Side-chain choices for a minibinder against a bacterial response regulator domain

This site asks a binder to cover a greasy patch while satisfying the charges around it. Methionine, leucine and proline lie between an acidic loop and a lysine, so hydrophobic packing and charge pairing have to fit on the same small face.

The target is a bacterial response regulatory domain-containing protein: MAKIAIVEDDLAIAQMYRLKFEAEGHKVEIAENGKLGLELCKQMKPDVVLLDLMMPEMNGDEMLEHMRSSDWGKHTKVIILTNVGEQEAPESLKKLGVTAFIVKAEMTPKQVSELVKQQVG

The starting design is a 74-residue helical minibinder: MELKRLELAMLRLGGEIRDALRAGDKREARRLYRRISRVSRRLQAVERRTGDVDPAFAEVMKERIAAFRRVINQ

Structure prediction before any mutation:
């Protein structure tokens, strides 16, 4: 059992991943923007974060920057799951440390679930 | 393969409909809704034939399409 945070403003997509991960025995929490995501991750201390880059209020790269500046989030595993192509992603992501970069339109939910399993074991 | 292509199309169209609705463009949302409905019927046919469709995906997409229909028809 792993703790998975999903930070995604498209709640249908977030719910789809919650259903898959909960069926696999994981604890899942959802935040719908970066500000709520930052607070969620501080409290939950997840084993992995699935993080969208394009969200209202606080973008995912901004959220990740805040996490990496904290004691509690400096080393948290983060998988980017976004519609933004990797070439169009902020260069700052390379410095912030992400475990994987996934373009939503290029990987099915099953493929994403398999990648996450590799990270949490 | 047909299943993977249909799943990816559902995800893409769902996002485009949501973006259109957020922008207030109901005409575009309705156009895209007709397209996702066609893709959904093809996916259902694949599921009946093979049983290979991910249950979580099918459940969520079914609910998402129903929600889009309600918003578009207001």
């Amino acid at each position: 059992m792993a703790k998975i945070a999903i930070v995604e403003d498209d709640l249908a997509i977030a719910q789809m991943y919650r259903l898959k991960f909960e069926a696999e025995g994981h604890k899942v929490e959802i935040a719908e923007n970066g500000k709520l995501g930052l607070e969620l991750c501080k409290q939950m201390k997840p084993d992995v974060v699935l993080l969208d880059l394009m969200m209202p209020e606080m973008n995912g790269d901004e959220m990740l920057e805040h996490m990496r500046s904290s004691d509690w989030g400096k080393h948290t595993k983060v998988i980017i799951l976004t519609n933004v192509g990797e070439q169009e992603a902020p260069e700052s992501l390379k410095k912030l440390g992400v475990t994987a970069f996934i373009v939503k339109a290029e990987m099915t939910p099953k493929q994403v679930s398999e990648l996450v399993k590799q990270q949490v074991g | 393969m047909e299943l993977k292509r249909l799943e990816l199309a559902m995800l893409r169209l769902g996002g485009e409909i949501r973006d259109a609705l957020r922008a207030g463009d109901k005409r575009e949302a309705r156009r895209l809704y007709r397209r996702i409905s066609r893709v959904s019927r093809r996916l259902q046919a694949v599921e009946r034939r093979t049983g290979d469709v991910d249950p979580a995906f099918a459940e969520v997409m079914k609910e998402r399409i129903a929600a889009f229909r309600r918003v578009i028809n207001q």

All structures and binding outcomes here are computed predictions, and none comes from an experiment.

In the starting model, binder helix 1 sets Lys4, Leu8 and Leu11 along the target's Met107 to Pro109, while its Arg18 and Arg22 pair with target Asp10 and Asp9. On binder helix 3, Ala56, Phe57 and Val60 cover the target helix spanning Ala12 to Leu19, and Arg64 pairs with target Asp10. Binder Asp54, in a loop, forms a salt bridge with target Lys20. Each variant is made from the running best and compared with it.

1. The change p.Glu7Gln, in binder helix 1, is favored by the calculation and carried forward. Both side chains only graze target Thr108, but neighboring binder Leu8 gains a contact with target Ala105. Removing the charge while keeping a polar group may let this end of the helix settle against the target loop.

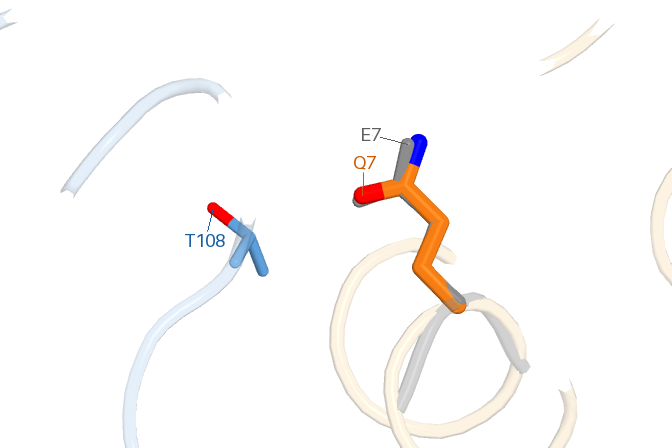
Binder p.Glu7Gln beside target Thr108, with the old side chain in gray, the new one in orange and the target in blue. In every panel, a dashed line is a polar contact in that particular model; the text goes by what most predictions agree on, which may be fewer bonds.

2. With p.Gln7Leu, predicted binding is far weaker, so Gln7 stays. Glutamine lies at the rim of the interface, just brushing target Thr108, whereas the leucine variant cannot be placed reliably on the target. There are no new contacts to interpret, though a polar group plausibly suits this edge better than a hydrocarbon.

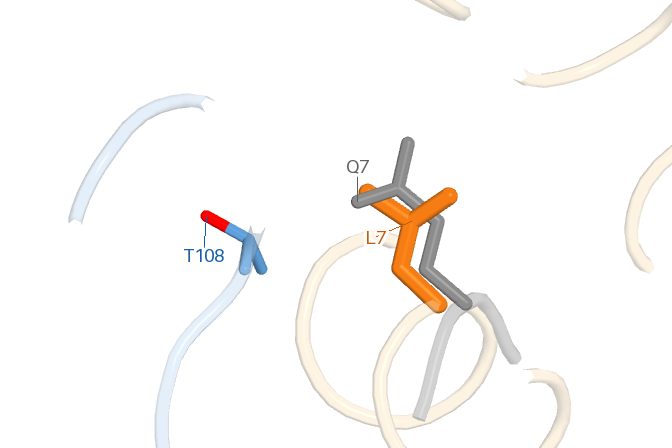
Binder p.Gln7Leu with target Thr108.

3. In binder helix 3, p.Ala56Arg is strongly disfavored by the calculation and is dropped. The alanine methyl rests against target Leu19 and Lys20, and with arginine the model finds no dependable binding arrangement. A long cationic side chain could crowd that helix, repel target Lys20, or do both.

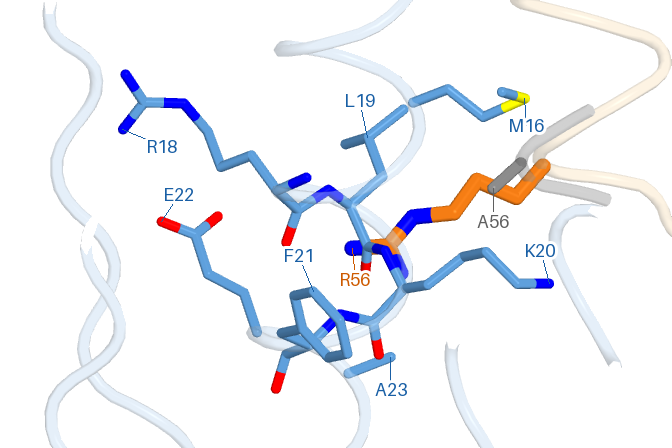
Binder p.Ala56Arg, laid onto the earlier design's pose, with target residues including Met16, Leu19, Lys20 and Ala23.

4. Near the start of binder helix 1, p.Lys4Asp is expected to enhance affinity and joins the running best. Lysine and aspartate both lie against target Thr108, so the contacts do not explain the gain. One possibility is helix stabilization, since a negative charge generally suits the amino-terminal end of a helix.

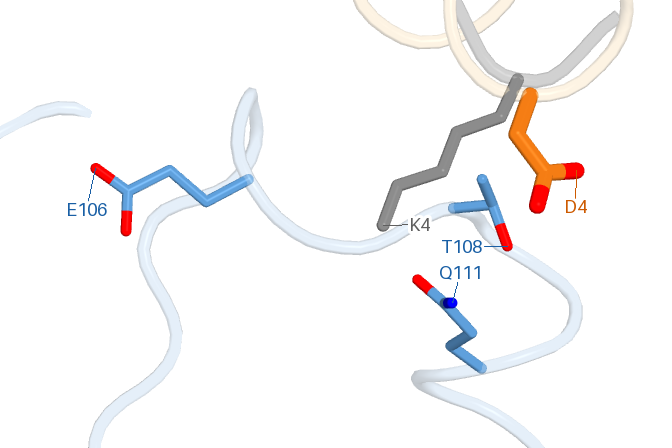
Binder p.Lys4Asp near target Glu106, Thr108 and Gln111.

5. The change p.Ala56Thr gives weaker predicted binding, and alanine is retained. Threonine keeps the contacts with target Leu19 and Lys20 and adds Met16, but binder Val60 loses target Gln15. The branched side chain may nudge helix 3 out of position, and it is also a poorer helix former than alanine.

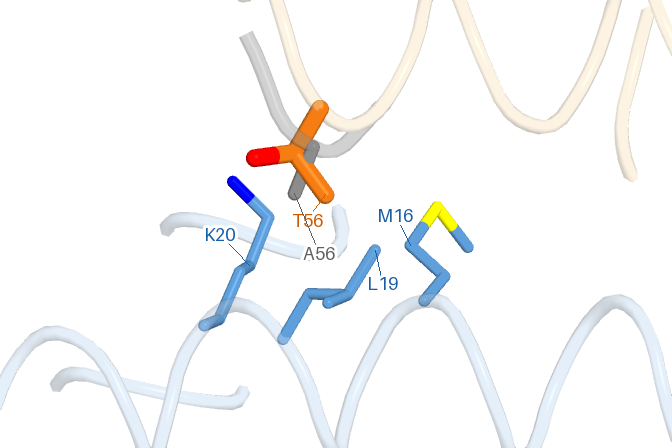
Binder p.Ala56Thr with target Met16, Leu19 and Lys20.

6. At the binder's amino terminus, p.Met1Ser is favored by the calculation and is kept. Neither residue makes a lasting contact with the target, so the interface offers no explanation. Serine often caps the start of a helix and might do so here.

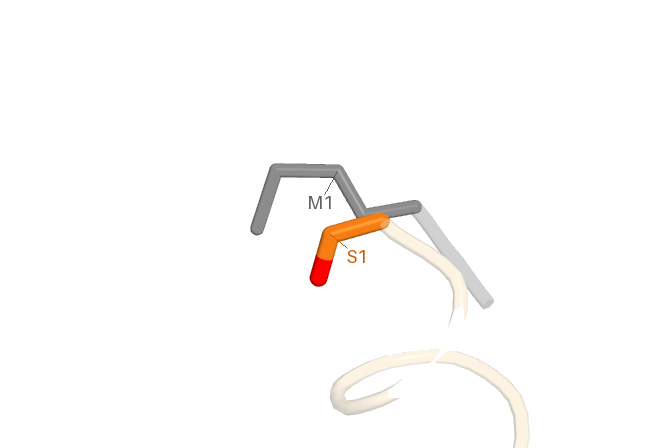
Binder p.Met1Ser, with no target residue close enough to draw.

7. Combining p.Leu11Phe in helix 1 with p.Ala56Tyr in helix 3 is expected to reduce affinity sharply, and neither is kept. Binder Phe11 retains leucine's contact with target Pro109 and adds Ile13 and Met16. Binder Tyr56 reaches target Ala23 as well as Leu19 and Lys20. The rings touch more of the target but may be too bulky for a good fit. Earlier results cast suspicion on position 56, although this pair cannot separate the two effects.

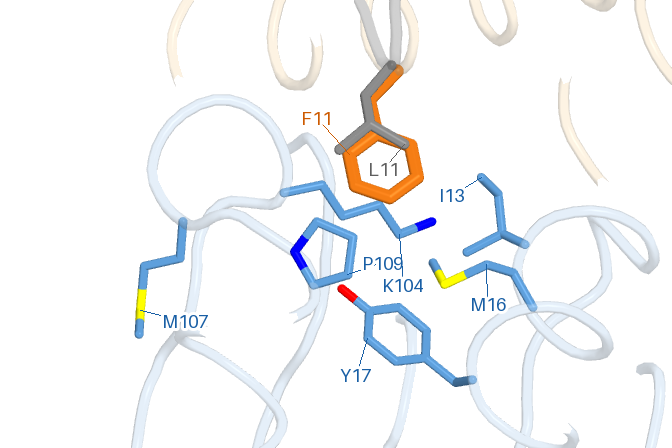
Binder p.Leu11Phe among target residues including Ile13, Met16, Tyr17 and Pro109.

8. With p.Glu59Arg in binder helix 3, predicted binding is about the same, and the running best stands. Either side chain makes only glancing contact with target Leu19. Tolerance of a full charge reversal suggests that the target hardly senses the charge at this position.

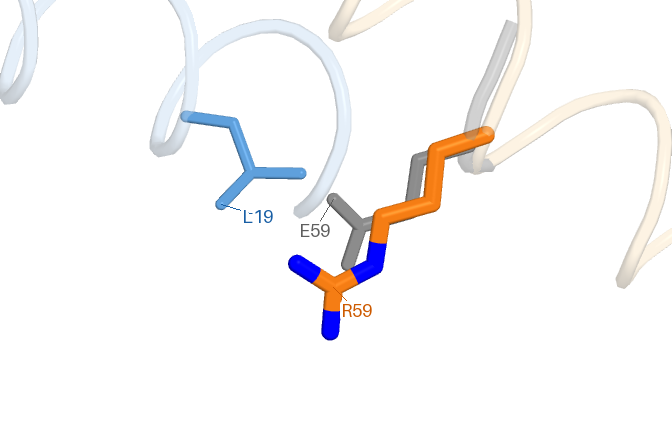
Binder p.Glu59Arg beside target Leu19.

9. Together, p.Val39Ala in helix 2 and p.Glu59Ile in helix 3 give stronger predicted binding, and both are carried forward. Binder position 39 has no persistent target contact before or after, and Ile59 lacks even glutamate's faint touch on target Leu19. The contacts leave the gain unexplained. It may arise within the binder's own fold, and neither change can be credited alone.

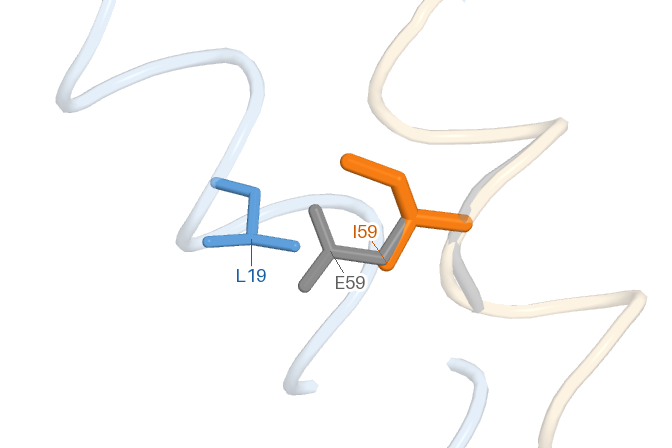
Binder p.Glu59Ile with target Leu19.

10. The calculation strongly disfavors p.Leu8Ala in binder helix 1, so leucine stays. Leu8 lies along the target loop formed by Ala105, Glu106, Met107 and Thr108, while alanine scarcely reaches Ala105. Binder Ala56 also loses its contact with target Lys20. A long side chain at position 8 appears to anchor helix 1 and perhaps helps orient the whole binder.

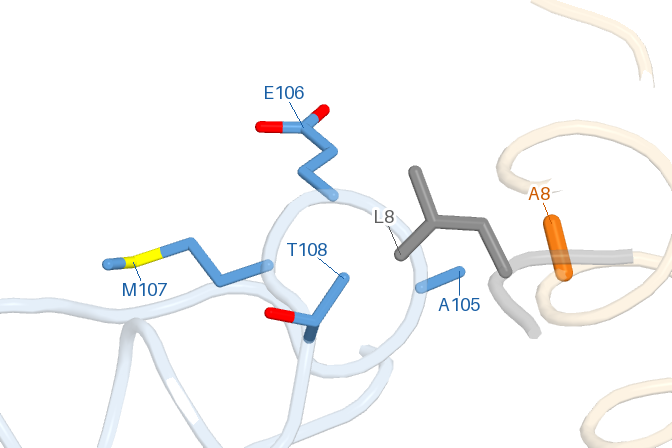
Binder p.Leu8Ala with target Ala105, Glu106, Met107 and Thr108.

11. The helix 3 pair p.Phe57Trp and p.Arg64His is expected to reduce affinity and is set aside. Tryptophan covers target Met16 and Pro109 as phenylalanine does. Histidine stays against target Ala12 but lacks arginine's salt bridge to Asp10. Elsewhere, binder Ile59 picks up target Leu19, binder Leu11 loses target Pro109, and binder Arg18 loses its hydrogen bond to the backbone of target Asp9. Either the missing charge pair or displacement by the larger ring could be responsible.

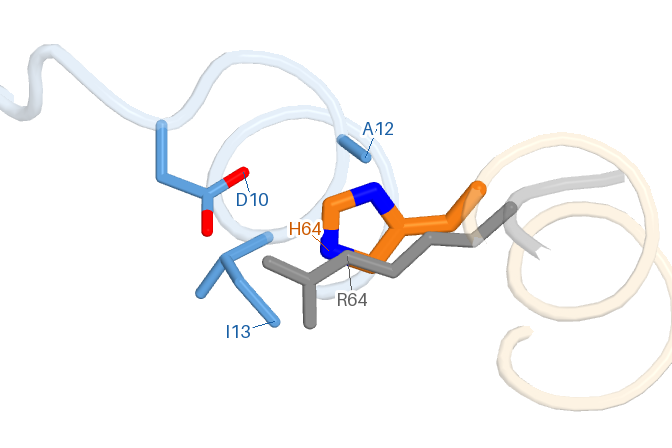
Binder p.Arg64His with target Asp10, Ala12 and Ile13.

12. Predicted binding is weaker with p.Gly14Ala in binder helix 1, so glycine remains. Neither residue engages the target steadily, and the contacts give no reason for the loss. Alanine usually stabilizes a helix relative to glycine, so the result may mean that the local packing leaves little room for a methyl group.

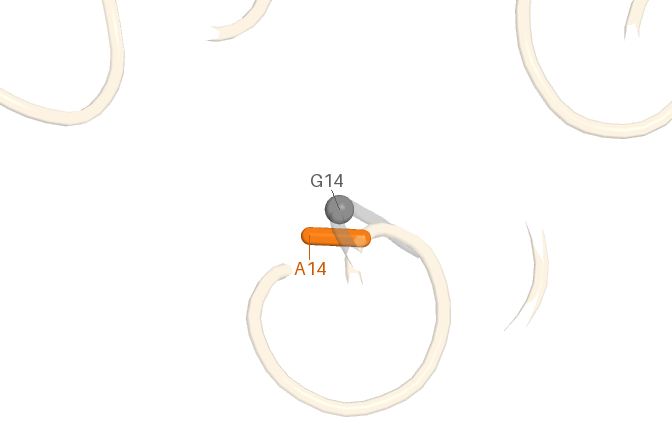
Binder p.Gly14Ala, with no target residue near enough to show.

13. The change p.Phe57Leu leaves expected affinity essentially unchanged and is not adopted. Leucine keeps target Met16 but gives up Pro109. Meanwhile binder Leu11 gains target Met16, and binder Leu8 loses target Glu106. The hydrophobic side chains seem able to redistribute over this patch, which suggests that an aromatic ring is optional at position 57.

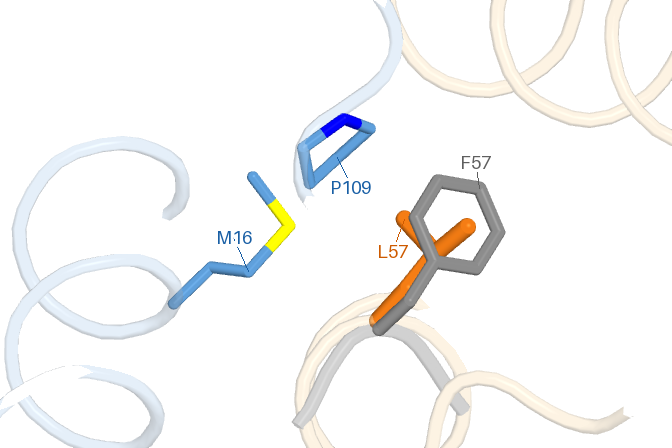
Binder p.Phe57Leu with target Met16 and Pro109.

14. The calculation is roughly neutral on p.Val60Ile in binder helix 3, and valine stays. Isoleucine preserves the contacts with target Ala12, Gln15 and Met16 and extends to Leu19, while binder Met61 now meets target Met16. There appears to be room for the extra carbon, but the wider contact brings no clear predicted benefit.

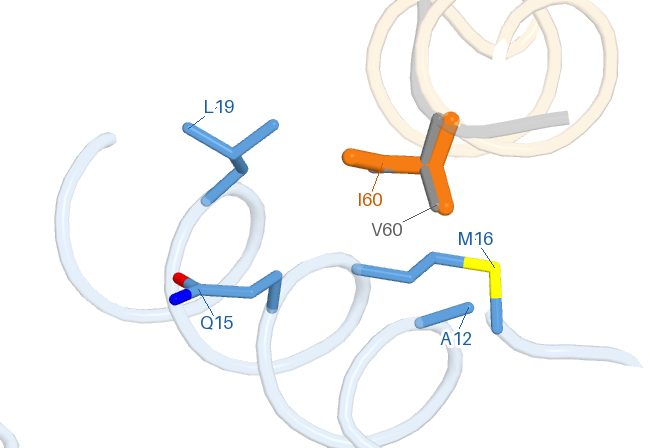
Binder p.Val60Ile with target Ala12, Gln15, Met16 and Leu19.

15. With p.Ala23Arg in helix 1 and p.Ser40Asn in helix 2, predicted binding holds about level, and neither is carried forward. Both binder positions lack a stable target contact before and after, which is consistent with their tolerating this pair of changes.

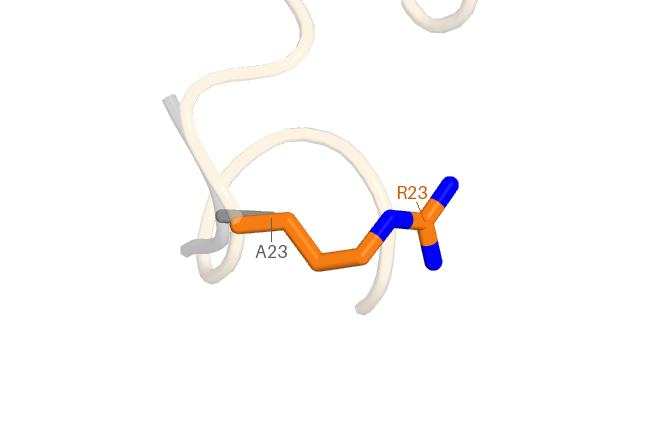
Binder p.Ala23Arg, with no target residue within drawing range.

16. Pairing p.Phe57Leu with p.Arg64His makes predicted binding far weaker, and the running best is unchanged. Binder Leu57 again keeps target Met16 without Pro109. His64 replaces the salt bridge to target Asp10 with a hydrogen bond and shifts from target Ala12 to Ile13. Binder Arg12 gains target Ala105, but binder Arg18 loses its hydrogen bond to the target Asp9 backbone. Because p.Phe57Leu alone is neutral, the loss points to p.Arg64His, at least alongside leucine. A shorter, mostly uncharged histidine is probably a poor partner for the acidic loop.

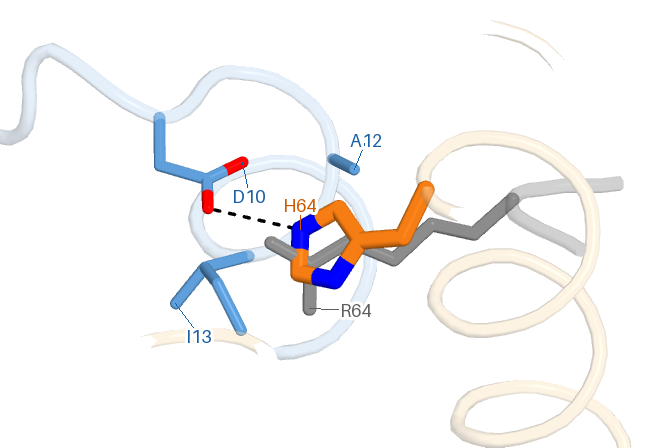
Binder p.Arg64His near target Asp10, Ala12 and Ile13.

17. The combination of p.Leu8Lys in helix 1 and p.Arg35Glu in helix 2 has little effect on expected affinity and is not kept. Like leucine, Lys8 spans target Ala105 to Thr108, and it adds a hydrogen bond to the Glu106 backbone. Binder position 35 has no steady partner on the target in either form. Lysine's methylene chain plausibly supplies the reach that alanine lacks, although the two changes could also be offsetting each other.

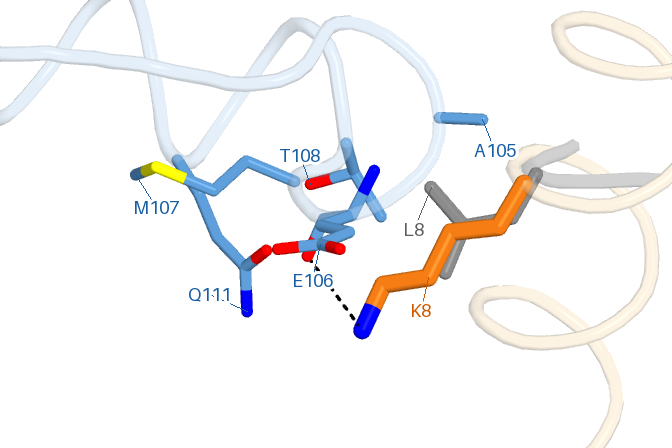
Binder p.Leu8Lys with target Ala105 to Thr108 and Gln111.

18. The variant carrying p.Leu8Lys and p.Gly14Ala is strongly disfavored by the calculation and is dropped. Lys8 again covers leucine's stretch of the target loop and bonds to the Glu106 backbone. Binder Arg12 gains target Ala105, and position 14 still makes no lasting target contact, so the contacts do not account for the loss. Ala14 is the likelier cause, since it is unfavorable alone, but the larger drop here suggests that lysine adds a cost in this combination.

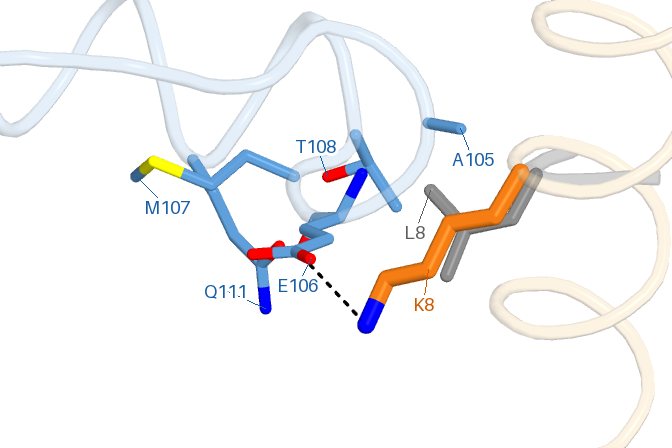
Binder p.Leu8Lys beside target Ala105, Glu106, Met107, Thr108 and Gln111.

The best design overall is variant 9, which carries p.Met1Ser, p.Lys4Asp, p.Glu7Gln, p.Val39Ala and p.Glu59Ile. Its predicted binding is far stronger than that of the start, and its interface is modelled with confidence.

Its sequence is: SELDRLQLAMLRLGGEIRDALRAGDKREARRLYRRISRASRRLQAVERRTGDVDPAFAIVMKERIAAFRRVINQ

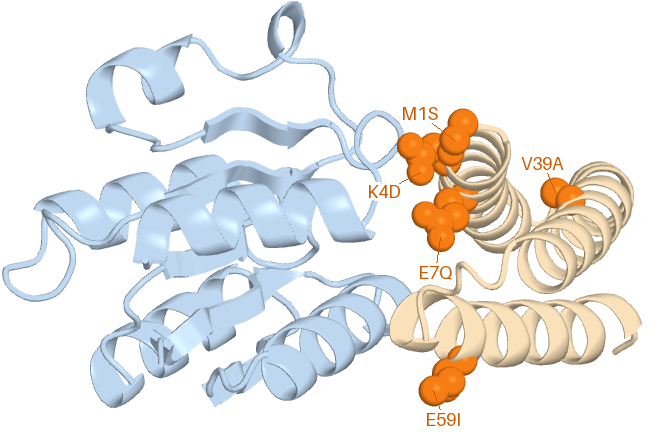
The final complex, with the target in pale blue, the binder in pale orange and the side chains that differ from the start as orange spheres.

For this target, the predictions favor a closely fitted hydrophobic center. Binder position 8 needs enough length to lie along target Ala105 to Thr108, with leucine the safest choice and lysine tolerated in one pairing. Binder Leu11 and Phe57 cover target Pro109, while Phe57 and Val60 cover target Met16. Leucine at 57 or isoleucine at 60 does about as well. Position 56, against target Leu19 and Lys20, fares best as a small alanine.

Around that center, the favored design pairs charges. Binder Arg18, Arg22 and Arg64 meet target Asp9 and Asp10, and binder Asp54 meets target Lys20. Of these binder residues only Arg64 is varied, so the case for the others rests on modelled contacts. Near target Thr108, the predictions prefer polar Asp4 and Gln7 on the binder. They also favor Ser1, Gly14 and the Ala39 and Ile59 pair, none of which holds a steady target contact.

The calculations argue against cutting binder position 8 down to alanine, enlarging positions 14 or 56, putting leucine at 7, or replacing Arg64 with histidine. They also give no reason to add bulk simply to touch more of the target, since the larger side chains that do so here come with unchanged or weaker predicted binding.